Interviewer: The target is a bacterial regulatory protein of the MarR family, from Eubacteriales.

Target sequence: MKNKEKMENQPQSKTECAIAAYNSLWKEQNEIYSAAARSFGLSDSAMWILYFLRLNNGTCQQKELASSLSQPKQTTNSAVKQLERGGYVTLKCGSDRRCRLVELTPKGSGLAVSTSDHVIAAERETWGDFTEEEQDSLIELLSKYNKRLKTRMEEKNEK

Starting binder: PDFENFDPNDPESVFALEDLATDLWMYYLERIGGPEGAEARRKVRELNEILNLFFEYPETDDDELAERYASEGKRLLRRFVYQ

Predicted starting complex, target first:
Amino acid sequence: MKNKEKMENQPQSKTECAIAAYNSLWKEQNEIYSAAARSFGLSDSAMWILYFLRLNNGTCQQKELASSLSQPKQTTNSAVKQLERGGYVTLKCGSDRRCRLVELTPKGSGLAVSTSDHVIAAERETWGDFTEEEQDSLIELLSKYNKRLKTRMEEKNEK
Amino acid sequence: PDFENFDPNDPESVFALEDLATDLWMYYLERIGGPEGAEARRKVRELNEILNLFFEYPETDDDELAERYASEGKRLLRRFVYQ
């Protein structure tokens, strides 16, 4: 009886609170970006394809786009084909690497100006509100988190 | 698309078949919510397997293995189209 009441009143651990807070922040960030894509009338994939093409001077390998978006290749490739159909990108075959290049057209660059370039600008302004020390600390902590989590997940998948 | 003149050593030949598979994938994906949704979902699963083979082609450094991925993708796609 006595031990039952003690256990029922036990607060969450600090670690459990941190996990919940981190998960909530991750979800909030994803919704910020998805809301931007919706406001532009773009799919999430289309917005990110334009984003990465703009950061890479208008040209990326198609396989690198899929990797950068952390989405299934089918989803990325279908979004690339839709942009191509709209005249926003062209696809070129690279003969010496069995790769396909995705390149912005002038029409695609014009679309990016009114869409993904706003995301890039907002990110620059947001990071600019941080000191260099704060930027470095945030990157270091997230890198540590990802490295440790990757190790733990790989240990679970060992034969 | 030209299954009979397919050349796995020609990236344009391979990408033409990947594009066909992608178009079919998009077609059936749009129909999952419709009256033949169960069949559409089965078709999407088959096309996912086919597309995964084509996706290995640019990822593989071994030319012989890359050609085998593309040739198997072609074989399965042809079967899918002509059932």
């Amino acid at each position: 009886m006595k031990n039952k009441e003690k256990m029922e009143n036990q607060p969450q651990s600090k670690t459990e609170c941190a996990i919940a807070a981190y998960n909530s922040l991750w979800k909030e960030q994803n919704e910020i970006y998805s809301a931007a894509a919706r406001s532009f009338g773009l799919s999430d994939s289309a917005m990110w394809i334009l984003y990465f093409l703009r950061l890479n001077n208008g040209t990326c390998q198609q396989k690198e786009l899929a990797s950068s978006l952390s989405q299934p290749k089918q989803t990325t490739n279908s979004a690339v084909k839709q942009l191509e159909r709209g005249g926003y990108v062209t696809l070129k075959c690279g003969s010496d690497r069995r790769c396909r290049l995705v390149e912005l057209t002038p029409k695609g660059s014009g679309l990016a100006v009114s869409t993904s370039d706003h995301v890039i600008a907002a990110e620059r302004e947001t990071w600019g509100d941080f000191t260099e020390e704060e930027q470095d600390s945030l990157i270091e902590l997230l890198s540590k988190y990802n490295k440790r989590l990757k190790t733990r997940m790989e240990e679970k998948n060992e034969k | 698309p030209d299954f009979e003149n397919f050349d796995p050593n020609d990236p344009e030949s391979v990408f033409a078949l990947e594009d066909l598979a992608t178009d079919l994938w998009m077609y059936y994906l749009e129909r999952i919510g419709g009256p033949e949704g169960a069949e559409a979902r089965r078709k999407v699963r088959e096309l996912n397997e086919i597309l995964n083979l084509f996706f290995e082609y640019p990822e593989t450094d071994d030319d012989e293995l890359a050609e085998r991925y593309a040739s198997e993708g072609k074989r399965l796609l042809r079967r899918f189209v002509y059932q």

Designer: Every structure and change in binding discussed here is a computed prediction, not an observation.

Interviewer: The first candidate makes the binder substitutions F15M, D19E and D63W. What do the original residues touch?

Designer: Phe15 rests against the target's Cys93, Cys99 and Arg100, while Asp19 and Asp63 form salt bridges with its Arg100 and Arg98, respectively. The combination is predicted to impair binding, and no reliable complex emerges. Losing an aromatic ring and disturbing charge pairs could each contribute.

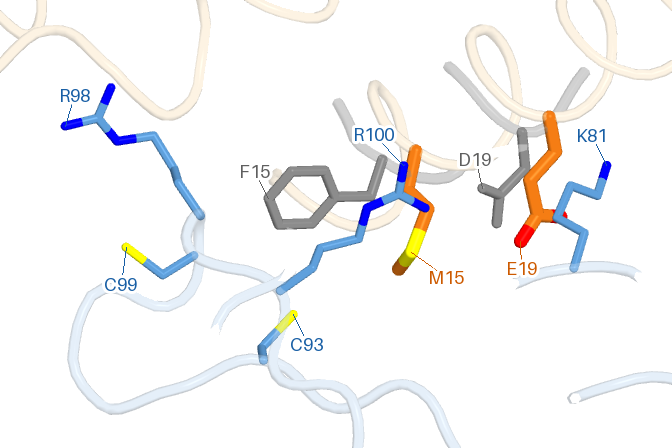
F15M and D19E near the target's Cys93, Arg98 and Arg100, with old side chains gray, new ones orange and target residues blue. Only one of the repeated predictions is pictured each time, with dashes for its possible hydrogen bonds; the description keeps to bonds found in a majority of the models.

Interviewer: What about F15L with D23Y?

Designer: Phe15 has that same packing, and Asp23 pairs with the target's Lys81 and Arg85. This candidate underperforms in silico, and its placement is uncertain. Leucine lacks the flat ring and tyrosine the charge, so either might be responsible.

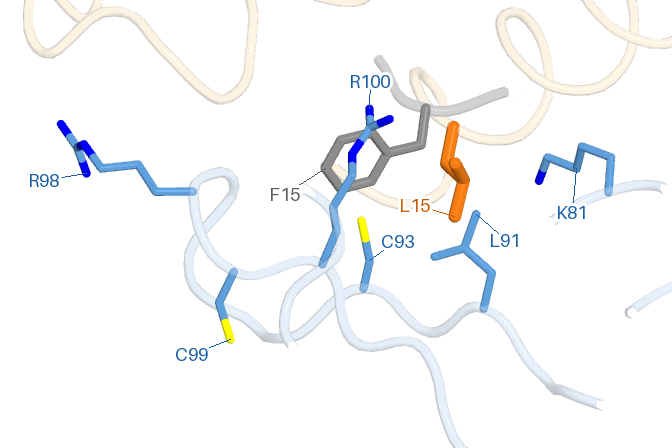
F15L beside the target's Cys93, Arg98, Cys99 and Arg100.

Interviewer: And E18M with P58A?

Designer: Glu18 hydrogen-bonds to the target's Asn77, and Pro58's backbone to its Lys63. The pair is predicted to improve binding and enters the working design. Both new residues only graze the target. The binder's Phe55 gains packing against Asn77, while its Asp23 loses the bridge to Lys81. Alanine may suit helix 2 better than proline, but neither substitution is tested alone.

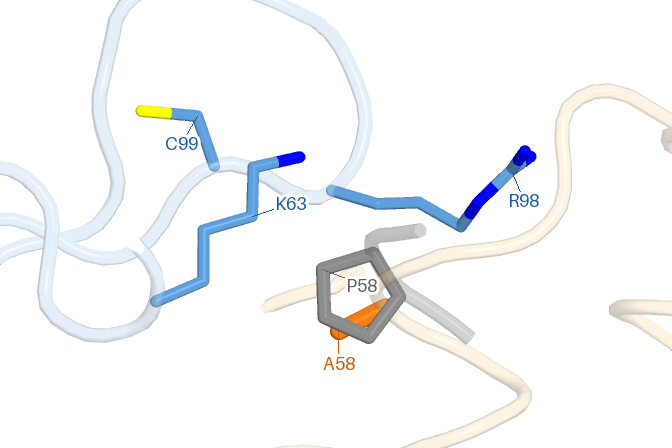
P58A near the target's Lys63, Arg98 and Cys99.

Interviewer: How do M18L and N48W fare?

Designer: Met18 brushes the target's Gln62, Asn77 and Arg100, and Asn48 lightly touches its Gln74. By the model, this candidate is less likely to bind. Trp48 packs against Gln74, but Leu18 no longer reaches Gln62, and the binder's Pro11 and Phe15 lose contact with Arg98 and Cys99, respectively. Added bulk may shift the binder, costing packing elsewhere.

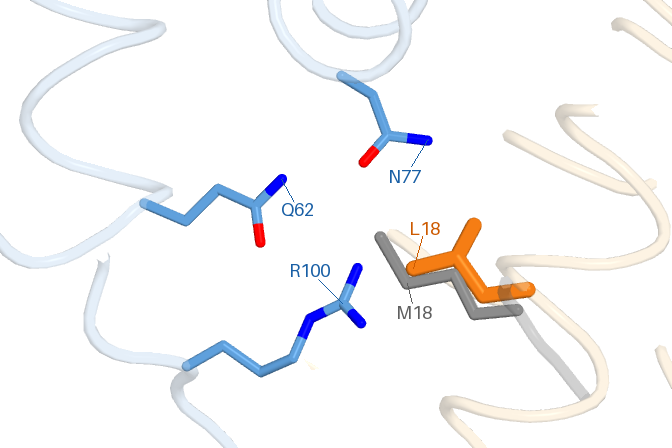
M18L with the target's Gln62, Asn77 and Arg100.

Interviewer: What does A66D do?

Designer: Ala66, in helix 3, lies against the target's Arg98. The substitution is predicted to be very harmful, leaving no dependable pose. An acid beside arginine sounds attractive, but the binder's Asp63 already pairs with it, and another might compete or crowd the site.

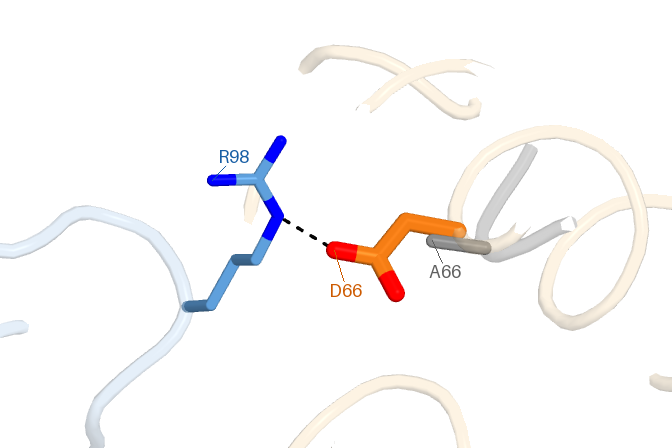
A66D beside the target's Arg98.

Interviewer: Suppose A66D comes with F15I and A58Q?

Designer: Ala66 touches the target's Arg98, Ala58 skims its Lys63 and Arg98, and Phe15 covers its Cys93, Arg98, Cys99 and Arg100. The trio underperforms the working design in silico. Asp66 bridges to Arg98, but Asp63 loses its own bridge, consistent with competition. Gln58 hydrogen-bonds to Arg98's backbone and packs against Cys99, and Asp23 regains Lys81. However, Ile15 touches only Arg100 and the binder's Glu12 leaves Cys93, so the lost packing may outweigh those gains.

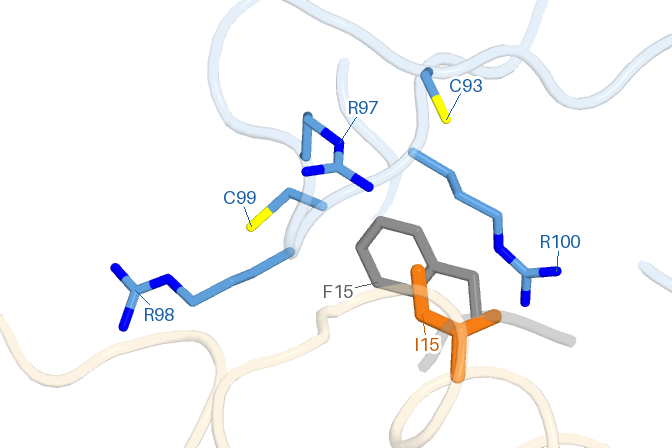
F15I with the target's Cys93, Arg98, Cys99 and Arg100.

Interviewer: What happens with D19G and L51I?

Designer: Asp19 bridges the target's Lys81 and Arg100, and Leu51 leans on its Gln74. Together they are predicted to impair binding severely, and the complex is no longer convincingly modelled. Glycine removes the charge and can loosen a helix, while isoleucine branches closer to the backbone. Either could matter.

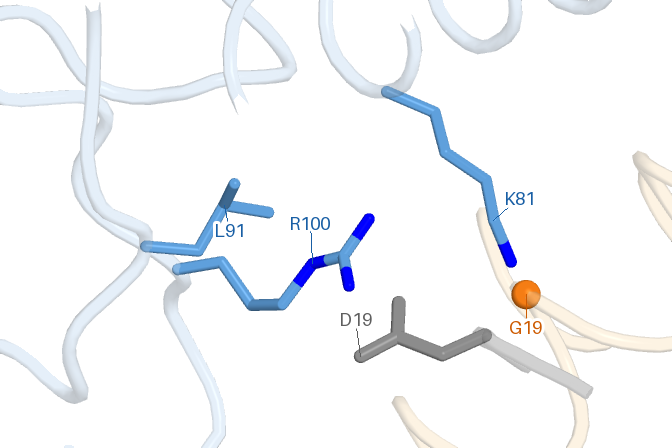
D19G near the target's Lys81, Leu91 and Arg100.

Interviewer: And P1S, L24A and E56D?

Designer: None of the original residues has a lasting contact with the target. This candidate outperforms in silico and becomes the working design. The replacements make no steady contact either, so the interface doesn't explain the gain.

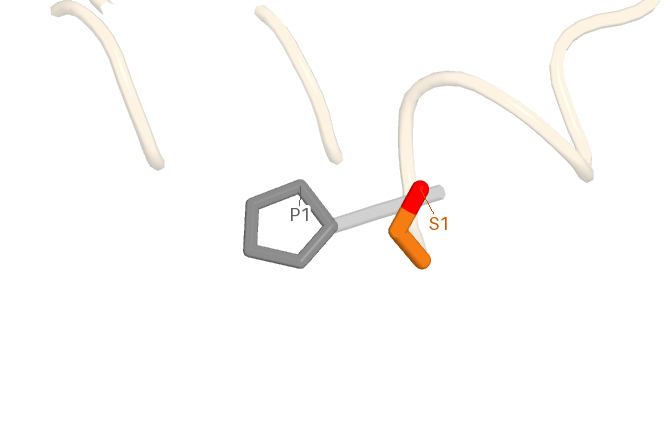
P1S, with the old binder laid onto the new pose and no target residue close enough to draw.

Interviewer: What about M26D, F55S and D62E?

Designer: Met26 packs against the target's Ser78, Gln82 and Arg85, and Phe55 against its Lys73, Gln74 and Asn77. The binder's Asp62 just reaches Arg98. This set is predicted to be harmful. Asp26 hydrogen-bonds to Ser78 and Ser55 to Lys73, while Glu62 has no stable partner. The binder's Thr22 and Trp25 gain some packing, though Thr22 loses its hydrogen bond to Asn77. Small polar groups probably can't replace the broad cover of methionine and phenylalanine.

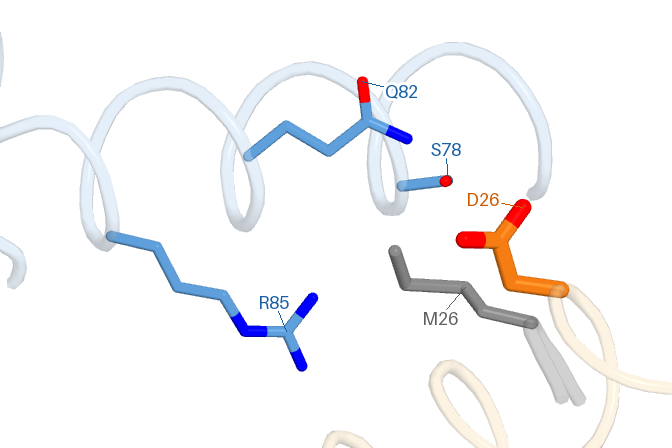
M26D facing the target's Ser78, Gln82 and Arg85.

Interviewer: How about I32A with K74E?

Designer: The binder's Ile32 and Lys74 have no steady target partners. The candidate is much less likely to bind, by the model, and has no trustworthy pose. Contacts don't account for this, though a smaller hydrophobic residue or a reversed charge might unsettle the binder's own fold.

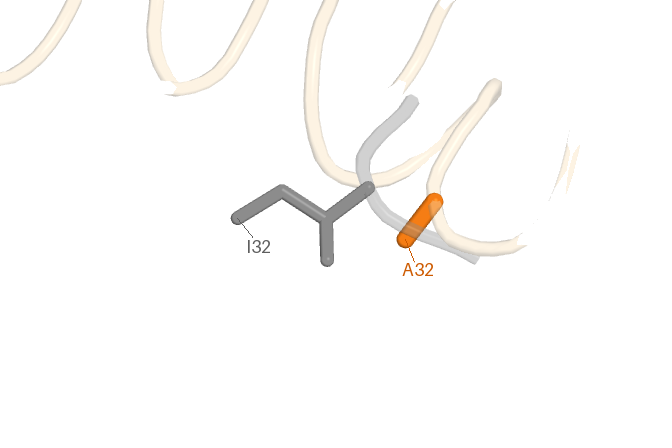
I32A, with the variant laid onto the earlier design's pose and no target residue within drawing range.

Interviewer: What does E36D change?

Designer: Glu36 sits in a binder loop without holding on to the target. The substitution is predicted to be harmless, but no better, so it isn't kept. Asp36 also stays clear and preserves the charge, which probably explains the indifference.

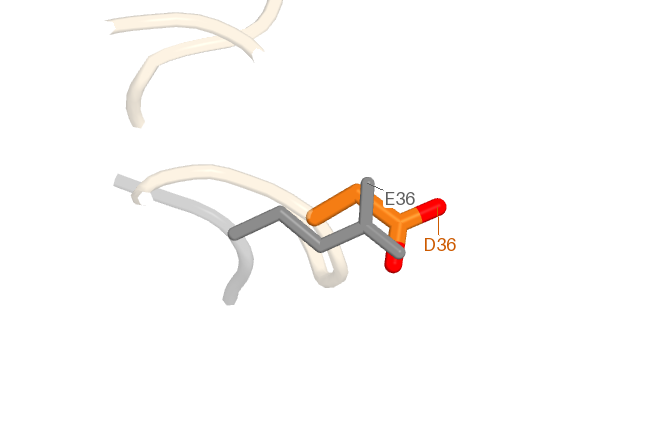
E36D, with no target residue near enough to show.

Interviewer: And K43A?

Designer: Lys43, in helix 2, makes no consistent target contact. Predicted binding is about the same, and the working design keeps lysine. Ala43 finds no partner either, suggesting this charge matters little.

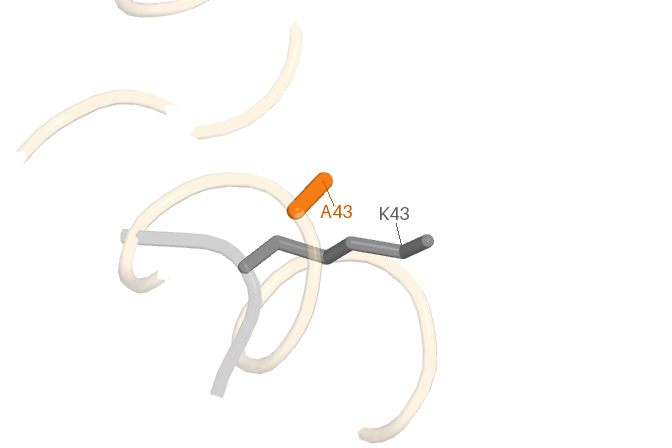
K43A, with no target residue close enough to appear.

Interviewer: What about D23T with D63A?

Designer: Asp23 pairs with the target's Arg85, and Asp63 with its Arg98. This candidate underperforms badly in silico, with no credible docked arrangement. Neither replacement can form a salt bridge, which is the likely cost, although their shares can't be separated.

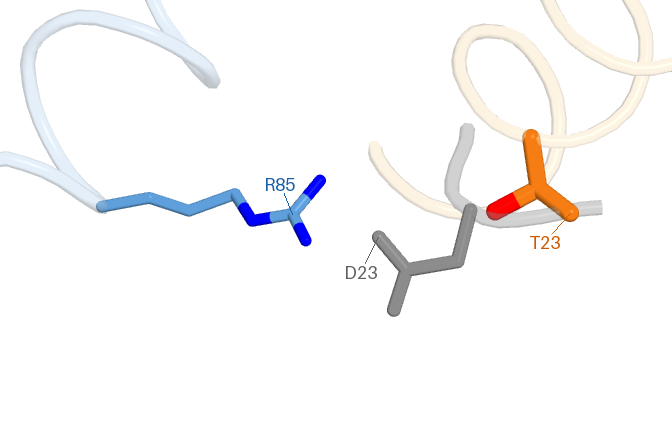
D23T beside the target's Arg85.

Interviewer: And D23Y, N52S and D62N together?

Designer: Besides Asp23's bridge to the target's Arg85, Asn52 hydrogen-bonds to its Gln74 and Asp62 grazes its Arg98. The model makes this candidate far less likely to bind and cannot place it reliably. Removing acids near arginines may hurt, and serine may be too short to reach Gln74.

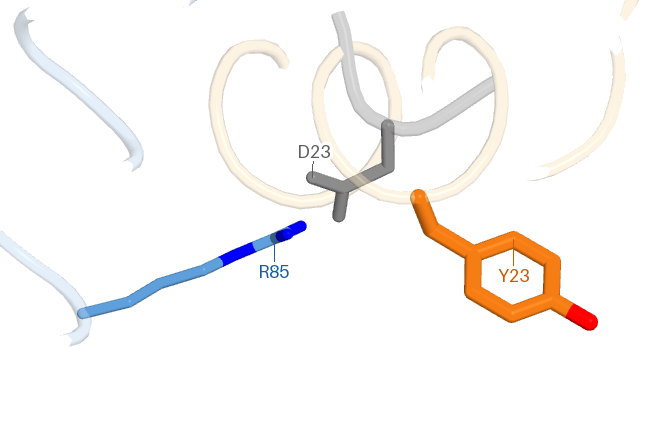
D23Y near the target's Arg85, with the variant laid onto the earlier design's pose.

Interviewer: How does L29H fare?

Designer: Leu29, in helix 1, has no sustained target contact. Its replacement is predicted to be helpful and joins the working design. His29 has none either, but the binder's Asp63 gains a salt bridge to the target's Arg97. That may contribute, though how position 29 influences it is unclear.

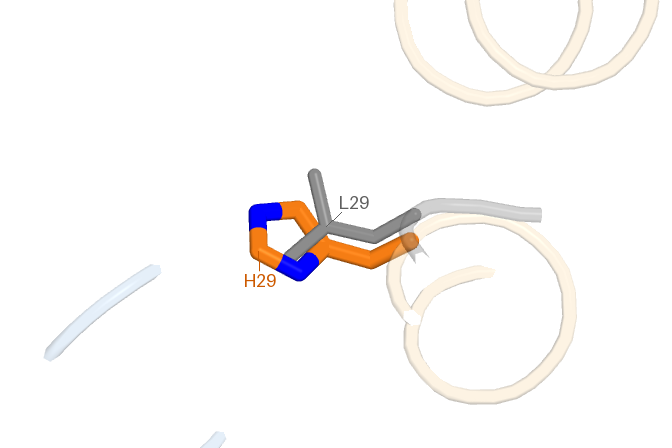
L29H, with no target residue in drawing range.

Interviewer: What does L51A do?

Designer: Leu51 packs against the target's Gln74. Shortening it is predicted to impair binding. Ala51 still touches Gln74, but the binder's Thr22 moves its hydrogen bond from Asn77 to Gln74, and both Thr22 and Met26 lose packing against Lys81. Leucine's bulk may keep the neighboring helix properly seated.

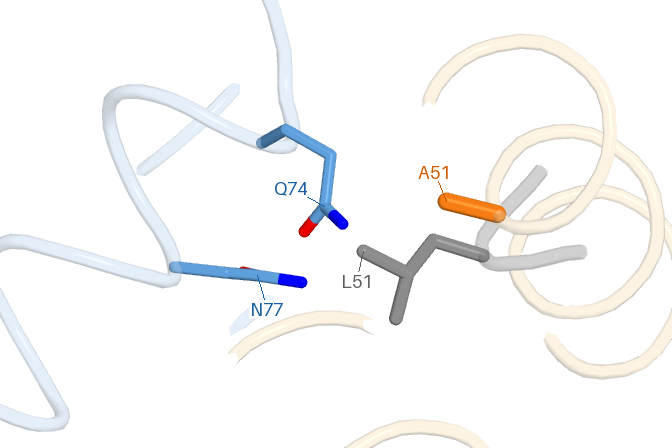
L51A near the target's Gln74 and Asn77.

Interviewer: And F55L?

Designer: Phe55 spans the target's Lys73, Gln74 and Asn77. The leucine version underperforms in silico. It keeps Lys73 and Gln74 but misses Asn77. The binder's Met18 gains packing against Arg100, while Met26 loses Ser78 and Asp63 loses Arg97. As with serine earlier, a smaller side chain seems unable to match the ring's reach.

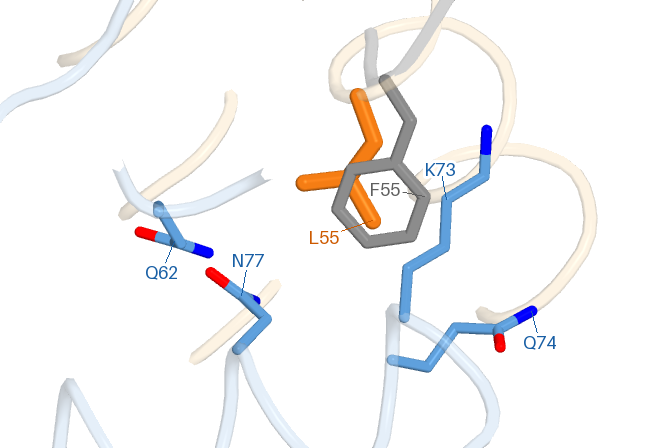
F55L with the target's Lys73, Gln74 and Asn77.

Interviewer: Which design comes out best overall?

Designer: The one carrying P1S, E18M, L24A, L29H, E56D and P58A. It far outperforms the starting binder in silico, with a confidently modelled interface.

Final binder: SDFENFDPNDPESVFALMDLATDAWMYYHERIGGPEGAEARRKVRELNEILNLFFDYAETDDDELAERYASEGKRLLRRFVYQ

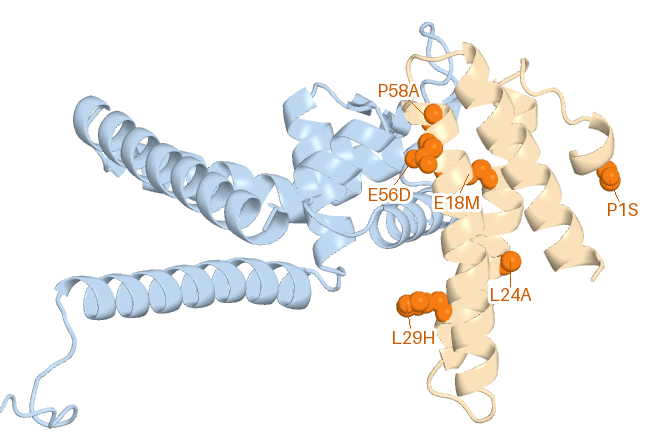
The whole final complex, with the target pale blue, the binder pale orange and side chains that differ from the start as orange spheres.

Interviewer: So what does this target want from a binder?

Designer: The predictions favor well-placed acids facing its basic residues: binder Asp19 with target Lys81 and Arg100, Asp23 with Arg85, Glu59 with Lys73, and Asp63 with Arg97 and Arg98. They also favor broad hydrophobic side chains: binder Phe15 over target Cys93, Arg98 and Arg100, Met26 along the helix from Ser78 to Arg85, and Trp25, Leu51 and Phe55 around Gln74.

Polar binder residues complete the fit, with Thr22 hydrogen-bonding to the target's Asn77 and Asn52 to its Gln74. The binder's Tyr57 and Thr60 hold Arg98 through backbone hydrogen bonds, with small Ala66 alongside.

The predictions argue against shrinking Leu51 or Phe55 and against aspartate at position 66. Replacing Phe15, Met26, Asp19, Asp23 or Asp63 also looks unfavorable, though those changes only come in combinations. Finally, the predicted gains all involve residues that end up with little or no target contact, so they favor preserving the central contacts and varying the surroundings, with care for the binder's own fold.